The target was an EfeO-type cupredoxin-like domain-containing protein from Gammaproteobacteria.

Target sequence: MRNKELKNKALRKNSKKALPVAALLLLTLPVVAEQKVFELQIKDHLFQPSVLYVPAGEKVKLLVLNQDPSPEEFESFSLNREKVILGKGKATLFVGPLQPGKYQFFGEYNPDSAQGVLIALPEEQWLRYKANHAY

Starting minibinder sequence: SEEEKRREAIEATKIFKGAVERKFERMGEVVEEFIEALRAGESFEESTEKFIKDMEQVLRFLKGDVEAFLAMLRRIRER

Predicted starting complex, target first:
Amino acid sequence: MRNKELKNKALRKNSKKALPVAALLLLTLPVVAEQKVFELQIKDHLFQPSVLYVPAGEKVKLLVLNQDPSPEEFESFSLNREKVILGKGKATLFVGPLQPGKYQFFGEYNPDSAQGVLIALPEEQWLRYKANHAY
Amino acid sequence: SEEEKRREAIEATKIFKGAVERKFERMGEVVEEFIEALRAGESFEESTEKFIKDMEQVLRFLKGDVEAFLAMLRRIRER
């Protein structure tokens, strides 16, 4: 059976002296780090931007927004990813952690125009890039 | 309409033809990369593992192309 997690509930009844400890535990909850979402648009059978910089060594979330009425397919051998995005639709992709380097991608439905590269930057270069493009 | 179905089928078929051609081209690239690695004296075990993984990926992508195309044709036919 799948609900084996409840076996160790015997410690629920704490004395009144445990209340200060419970309060301190609530104060130590981890700060939830906000993950940056990297946007990639498809318009007029082109990826925008055609060069996308991301941090190496981290899992990266891509949001692909298809602004065209026709479908497209994000495809990349080096990223080991393929995903169809319906016309006027969107899709989420996860890639990495990546080694530093260049990762080509293209649109399977319009390969002559829909071309791009994802550049995974080492941590130091990524921090410099982000500082200069933080807006 | 029947005319609209024909146009959609032609377009889907052209996309599929291009997808197949790109996968065959990629297969050739994977083969050439393997030959080059062997000639350069790179680790046989590591080069072979990479070749197998890369070829398995291309086959997986190609299978997806075929399945998506056939499903599209069935959908067009059934309207």

Every structure and effect described here came from computational prediction, and none was tested in the laboratory.

## Mutant 1: Q57P/R60H

We begin on the binder's second helix, where Q57P/R60H was predicted to impair binding. Q57 had packed against target F77 and N80, hydrogen bonding to the backbone of the former and to the latter as well. Proline kept only the N80 packing, and H60 lost the arginine's hydrogen bond to N80. Binder V58 picked up contact with F77, but that apparently could not offset the missing bonds or proline's tendency to distort a helix.

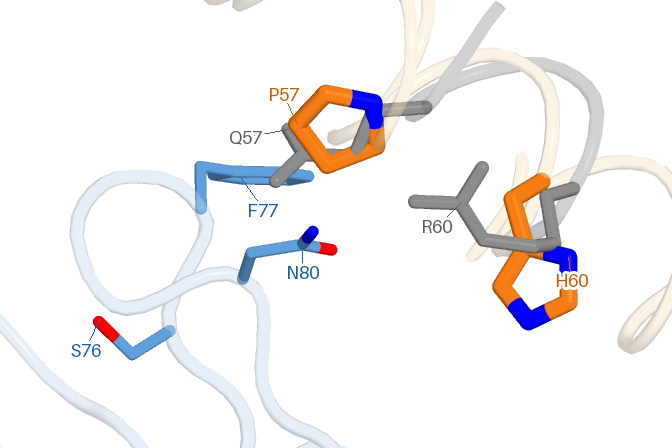
Q57P/R60H beside target S76, F77 and N80, with old side chains in gray, new ones in orange and target residues in blue. The close-ups each come from a single predicted structure, whose polar contacts are dashed; a bond that most other predictions lack is treated as absent in the text.

## Mutant 2: K23L

On the first helix, K23L was predicted to impair binding severely, and the model could no longer place the binder reliably. The lysine had formed salt bridges with target E75 and E108 while resting against F77. Leucine could suit an aromatic neighbor, but it offers nothing to acidic ones, so the positive charge was probably what mattered.

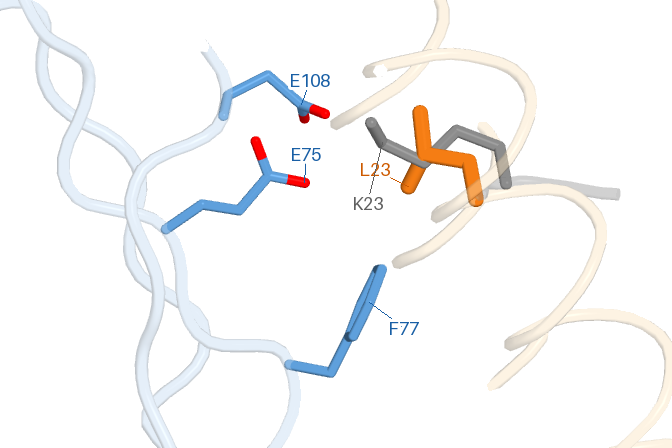
K23L, overlaid on the earlier design's pose, with target E75, F77 and E108.

## Mutant 3: R26F

R26F came out as a predicted loss for binding. Phenylalanine lay against target F77 just as arginine had, while binder Q57 lost its hydrogen bond to target N80. Pairing the aromatic rings brought no evident benefit, and giving up a positive charge near an acidic surface may have added to the cost.

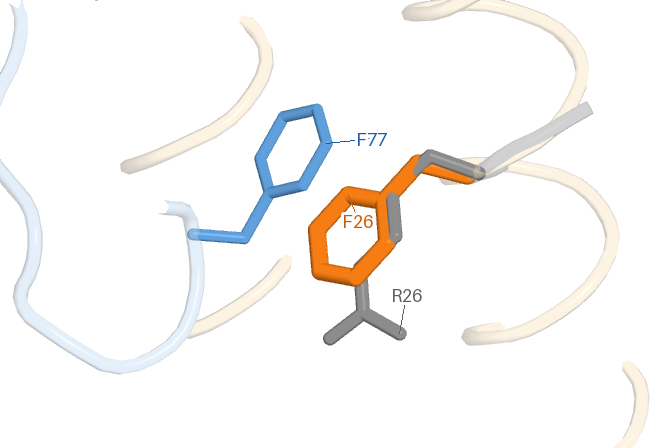
R26F next to target F77.

## Mutant 4: R60L

Predicted binding fell sharply with R60L. Leucine could not replace the arginine's hydrogen bond to target N80 and made no lasting contact of its own. Although binder A19 gained a backbone hydrogen bond to target E108, this single swap suggested that position 60 needed a long, polar side chain.

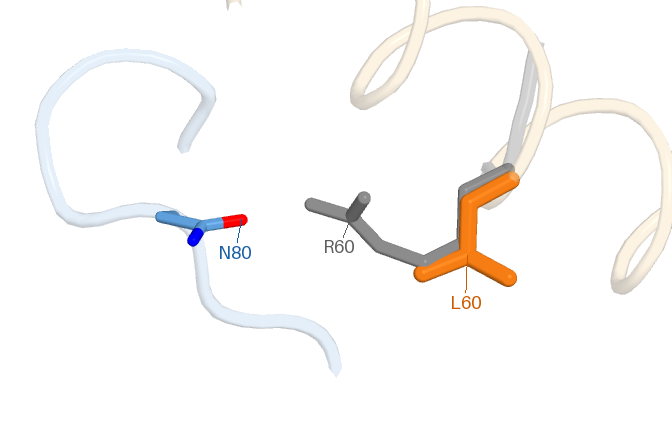
R60L next to target N80.

## Mutant 5: A12L/I15Y

A12L/I15Y, on the first helix, was predicted to improve binding, and it replaced the starting design as the current lead. I15 had touched target Y109, and the larger tyrosine reached P71 too. Elsewhere, binder A68 and M72 settled against target V84 and binder R22 against target E108, though Q57 gave up its packing with N80. Position 12 had no stable target contact before or after. That made tyrosine the likelier contributor, but the swaps were never separated.

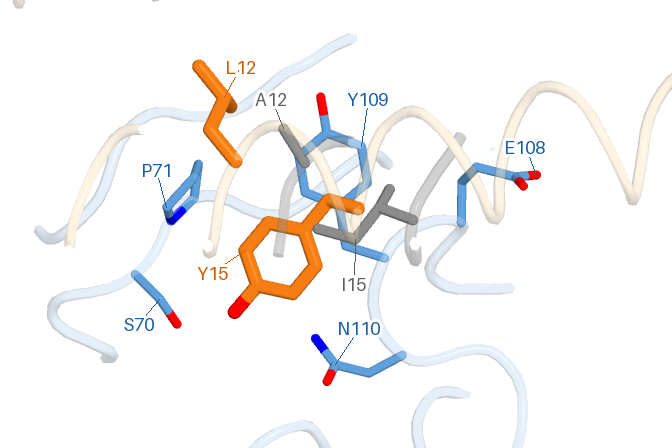
A12L/I15Y with target S70, P71, E108, Y109 and N110.

## Mutant 6: D65W

With D65W, the prediction was a heavy loss of binding. This may seem surprising, since the aspartate on the second helix sat close to target E73, E75 and E82, all similarly charged. Tryptophan removed that charge and touched E108, but binder Y15 lost target P71, and binder A68 and M72 lost V84. The bulky ring may have pried that end of the interface open.

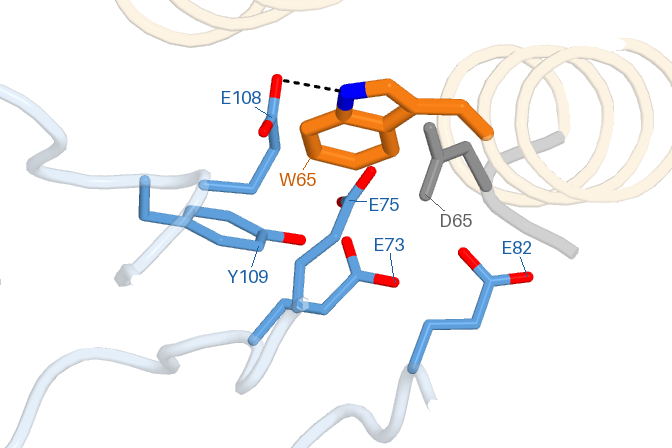
D65W among target E73, E75, E82, E108 and Y109.

## Mutant 7: A19I/Q57D

A19I/Q57D was predicted to impair binding badly, leaving no trustworthy model of the complex. Binder A19 had fitted against target E108, hydrogen bonding through its backbone, and isoleucine may have been too large there. On the other helix, aspartate shortened the side chain that had bonded to target F77 and N80, and added negative charge. Either swap could have been responsible.

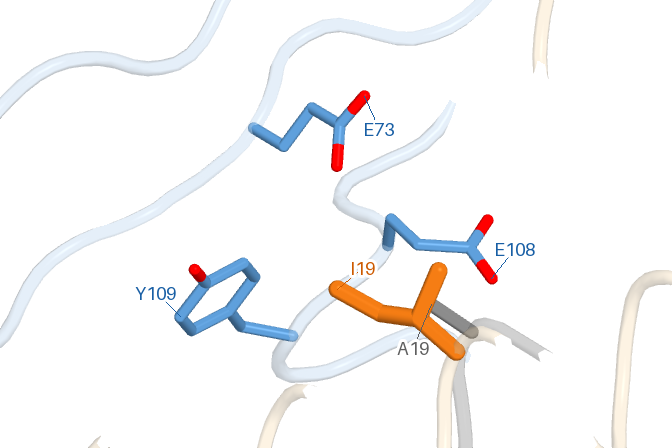
The A19I swap with target E73, E108 and Y109.

## Mutant 8: M72V

Farther along the second helix, M72V caused a large drop in predicted binding. Methionine had spread across a hydrophobic patch formed by target P71, V84, L86 and Y109. Valine held on to none of it, and binder A68 also came away from V84. Valine is hydrophobic too, so the likely problem was its short reach.

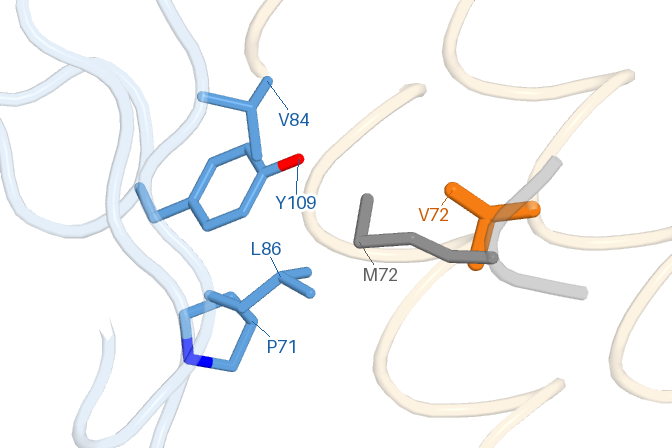
M72V facing target P71, V84, L86 and Y109.

## Mutant 9: F61M/M72Y

The pair F61M/M72Y was predicted to impair binding greatly, with no dependable binding mode remaining. Binder F61 had occupied the center of the interface, against target E75, S76, F77, N80, R81 and E82. Methionine lacks that broad, flat face, while tyrosine at 72 brought a rigid ring and a hydroxyl to the hydrophobic patch. Both were plausible liabilities, and their effects could not be told apart.

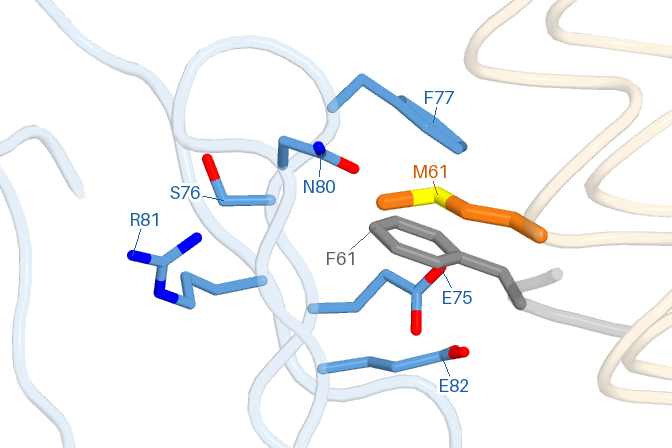
The F61M swap with target E75, S76, F77, N80, R81 and E82.

## Mutant 10: R26E

Reversing a charge with R26E was predicted to weaken binding drastically, and the binder's placement became uncertain. The arginine's only steady partner had been target F77, but the surrounding surface was rich in glutamates, including E75. Neutral phenylalanine had hurt and negative glutamate hurt more, a trend consistent with a longer-range electrostatic role for R26.

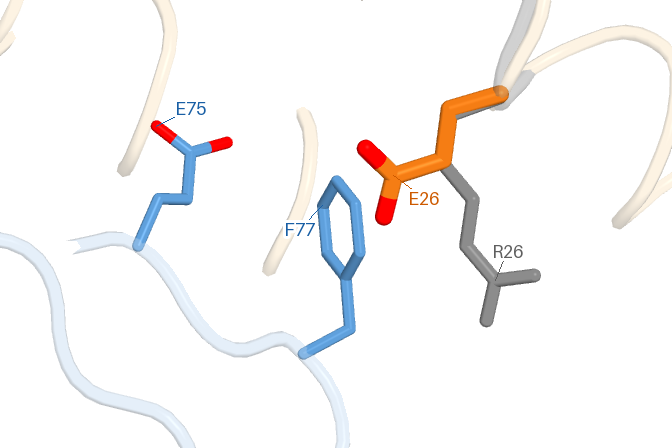
R26E, overlaid on the earlier design's pose, with target E75 and F77.

## Mutant 11: Y15K

Y15K was predicted to improve binding and became the current lead, with L12 carried along. Lysine gave up the tyrosine's contact with target P71 but still packed against Y109, and it added hydrogen bonds to the Y109 backbone and to N110. Its hydrocarbon stem could lie against the ring while its amino group met the loop's polar atoms. Those bonds seemed to outweigh the lost packing, including that of binder R22 against target E108.

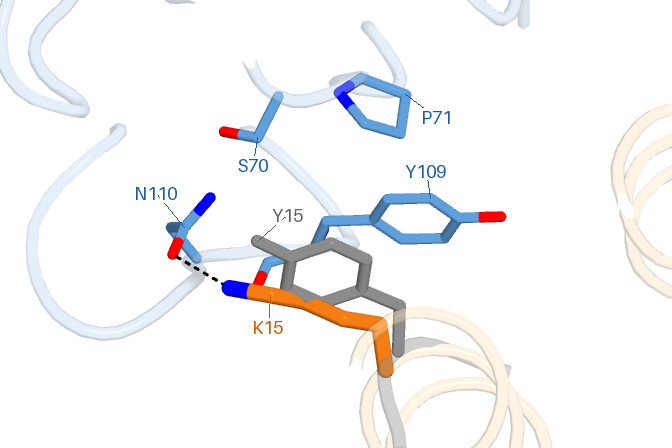
Y15K with target S70, P71, Y109 and N110.

## Mutant 12: M72I

M72I left predicted binding essentially unchanged, so the current lead kept methionine. Isoleucine still touched target P71 and L86, though no longer V84 or Y109. It is only one carbon larger than valine, which had lost the patch entirely, so partial coverage appeared to be enough.

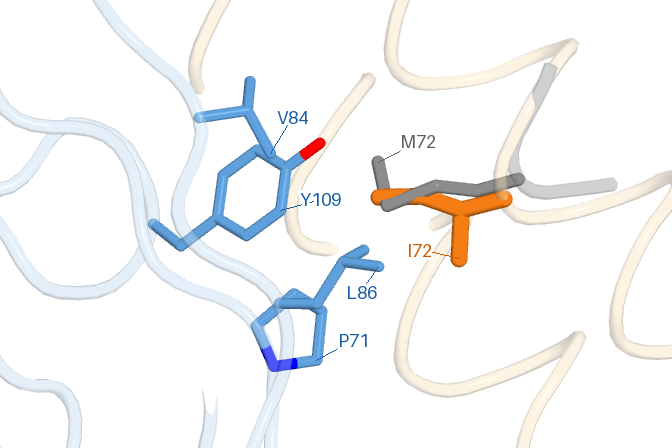
M72I facing target P71, V84, L86 and Y109.

## Mutant 13: R60I/D65P

A steep decline in predicted binding followed R60I/D65P. Isoleucine forfeited the hydrogen bond to target N80, as leucine had. Proline removed the negative charge at 65 and touched target E73 and E82, but may have disturbed the second helix. Binder K23 also lost contact with target F77. Since losing R60 alone had already been so costly, proline's share remained unclear.

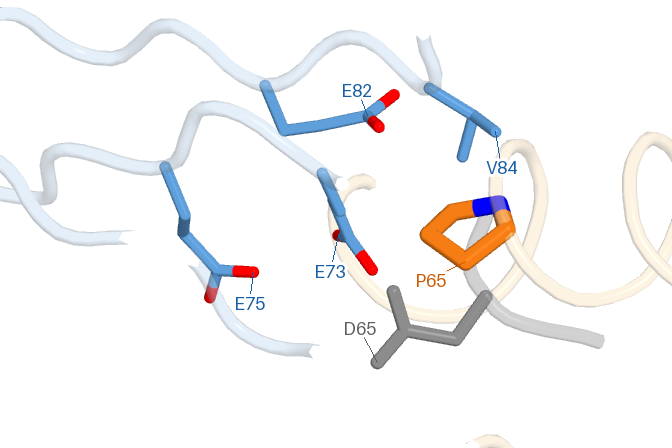
The D65P swap with target E73, E75, E82 and V84.

## Mutant 14: K15N/G18N

K15N/G18N was predicted to impair binding. Asparagine at 15 stayed against target Y109 but made neither of the lysine's hydrogen bonds, presumably because it was too short. At 18, asparagine merely grazed target E108, as glycine had. The contacts pointed to position 15, although a cost from G18N could not be excluded.

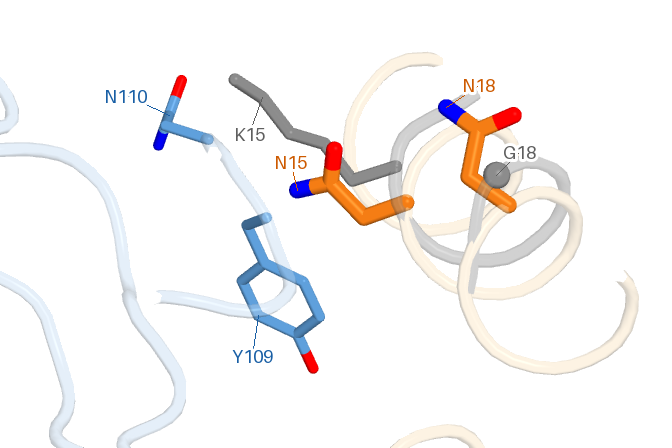
K15N/G18N beside target Y109 and N110.

## Mutant 15: R75K

The model predicted no real change in binding for R75K, and the swap was not kept. Near the end of the binder's second helix, both side chains only brushed target L86. An exchange that preserved charge at the rim of the interface probably had little to disturb.

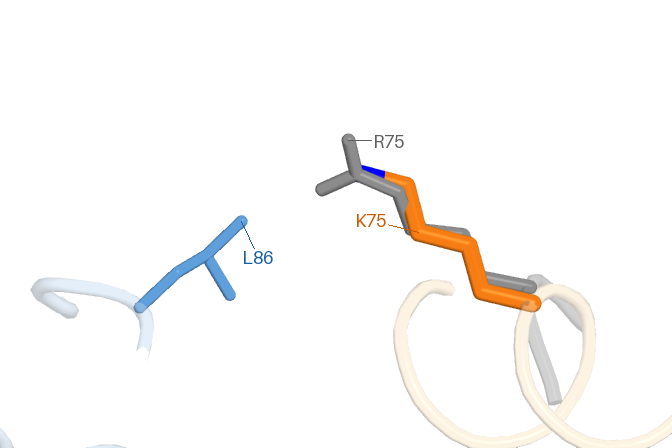
R75K next to target L86.

## Mutant 16: D65Y

D65Y was predicted to impair binding substantially. Tyrosine packed against target E73, E108 and Y109, while binder K23 lost its contact with target F77. As with tryptophan, removing an apparently repulsive charge and adding contacts did not pay. Crowding was a possible cause, but the contacts did not fully explain why aspartate fared better than every replacement tried.

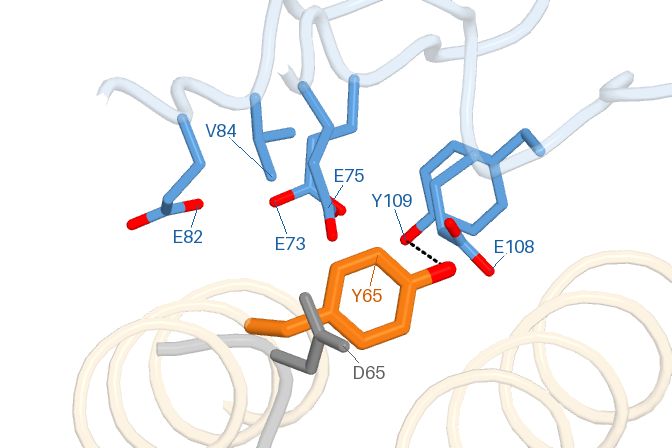
D65Y among target E73, E75, E82, V84, E108 and Y109.

## Mutant 17: R22H

R22H, on the first helix, was predicted to improve binding and took over as the current lead. Arginine had formed a salt bridge with target E108, bonded to its backbone and touched P111. Histidine traded these for packing against F77, F106 and E108, along with a hydrogen bond to E108. Binder K23 lost its F77 contact but kept its salt bridges. A compact, polar ring seemed well suited to a spot that was both aromatic and acidic.

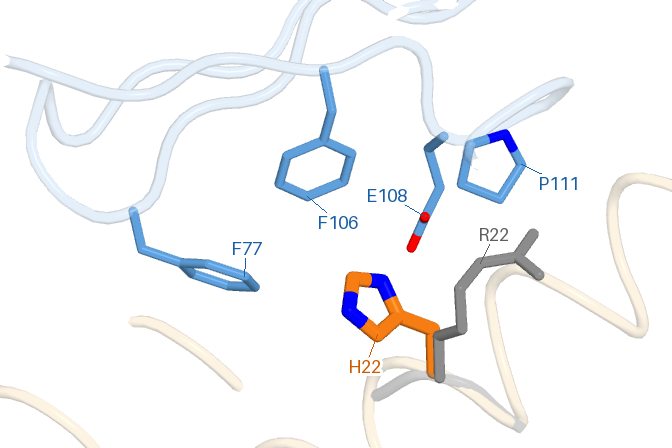
R22H with target F77, F106, E108 and P111.

## Mutant 18: A19L/F61S

For A19L/F61S, predicted binding deteriorated markedly, and no credible docked arrangement emerged. Leucine added bulk where binder A19 had nestled against target E108, and serine removed the ring that had covered target E75, F77 and N80 through E82. Crowding at one site, a cavity at the other, or both could account for the result.

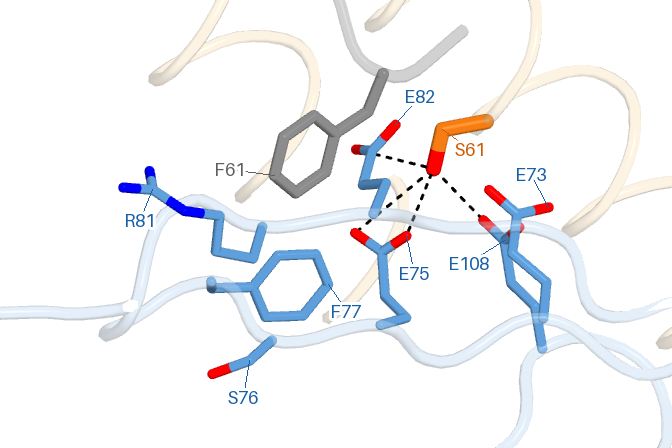
The F61S swap with target E73, E75, S76, F77, R81, E82 and E108.

## What the target wants from a binder

The best design overall was mutant 17, which differed from the start by A12L/I15K/R22H. It was predicted to bind far better than the starting design, with a confidently modelled interface.

Final sequence: SEEEKRREAIELTKKFKGAVEHKFERMGEVVEEFIEALRAGESFEESTEKFIKDMEQVLRFLKGDVEAFLAMLRRIRER

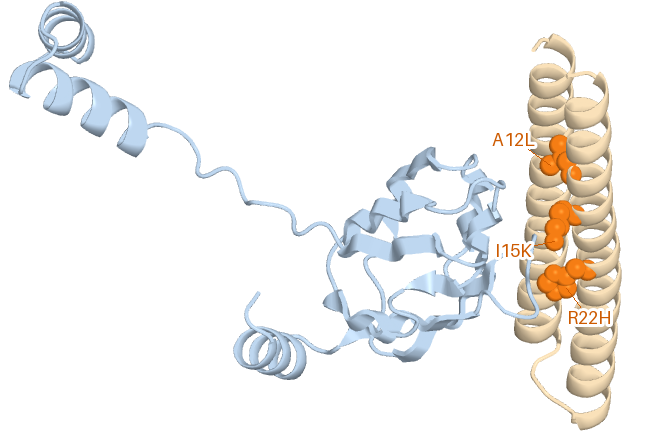
The final complex, with the target in pale blue, the binder in pale orange and side chains that differ from the start as orange spheres.

On the binder's first helix, the predictions favored a long hydrogen bond donor at 15, with lysine reaching target Y109 and N110, and histidine at 22 against F77, F106 and E108. They also favored positive charge at 23, paired with target E75 and E108, and at 26, beside F77.

On the second helix, they favored Q57 and R60 as hydrogen bonding partners for the target's F77 backbone and N80, and a hydrophobic side chain of sufficient reach at 72, either methionine or isoleucine, for the patch around P71 and L86. The small A19 and the broad ring of F61 also looked worth keeping, as did Q57, though each was changed only alongside another swap.

The predictions argued against removing or reversing the positive charges at 23, 26 and 60, shrinking position 72 to valine, or putting a large aromatic at 65. Mutants with proline in the second helix also fared poorly. Aspartate remained the favored residue at 65 among those tried, despite its acidic neighbors on the target, so an awkward-looking contact was not necessarily an easy one to improve.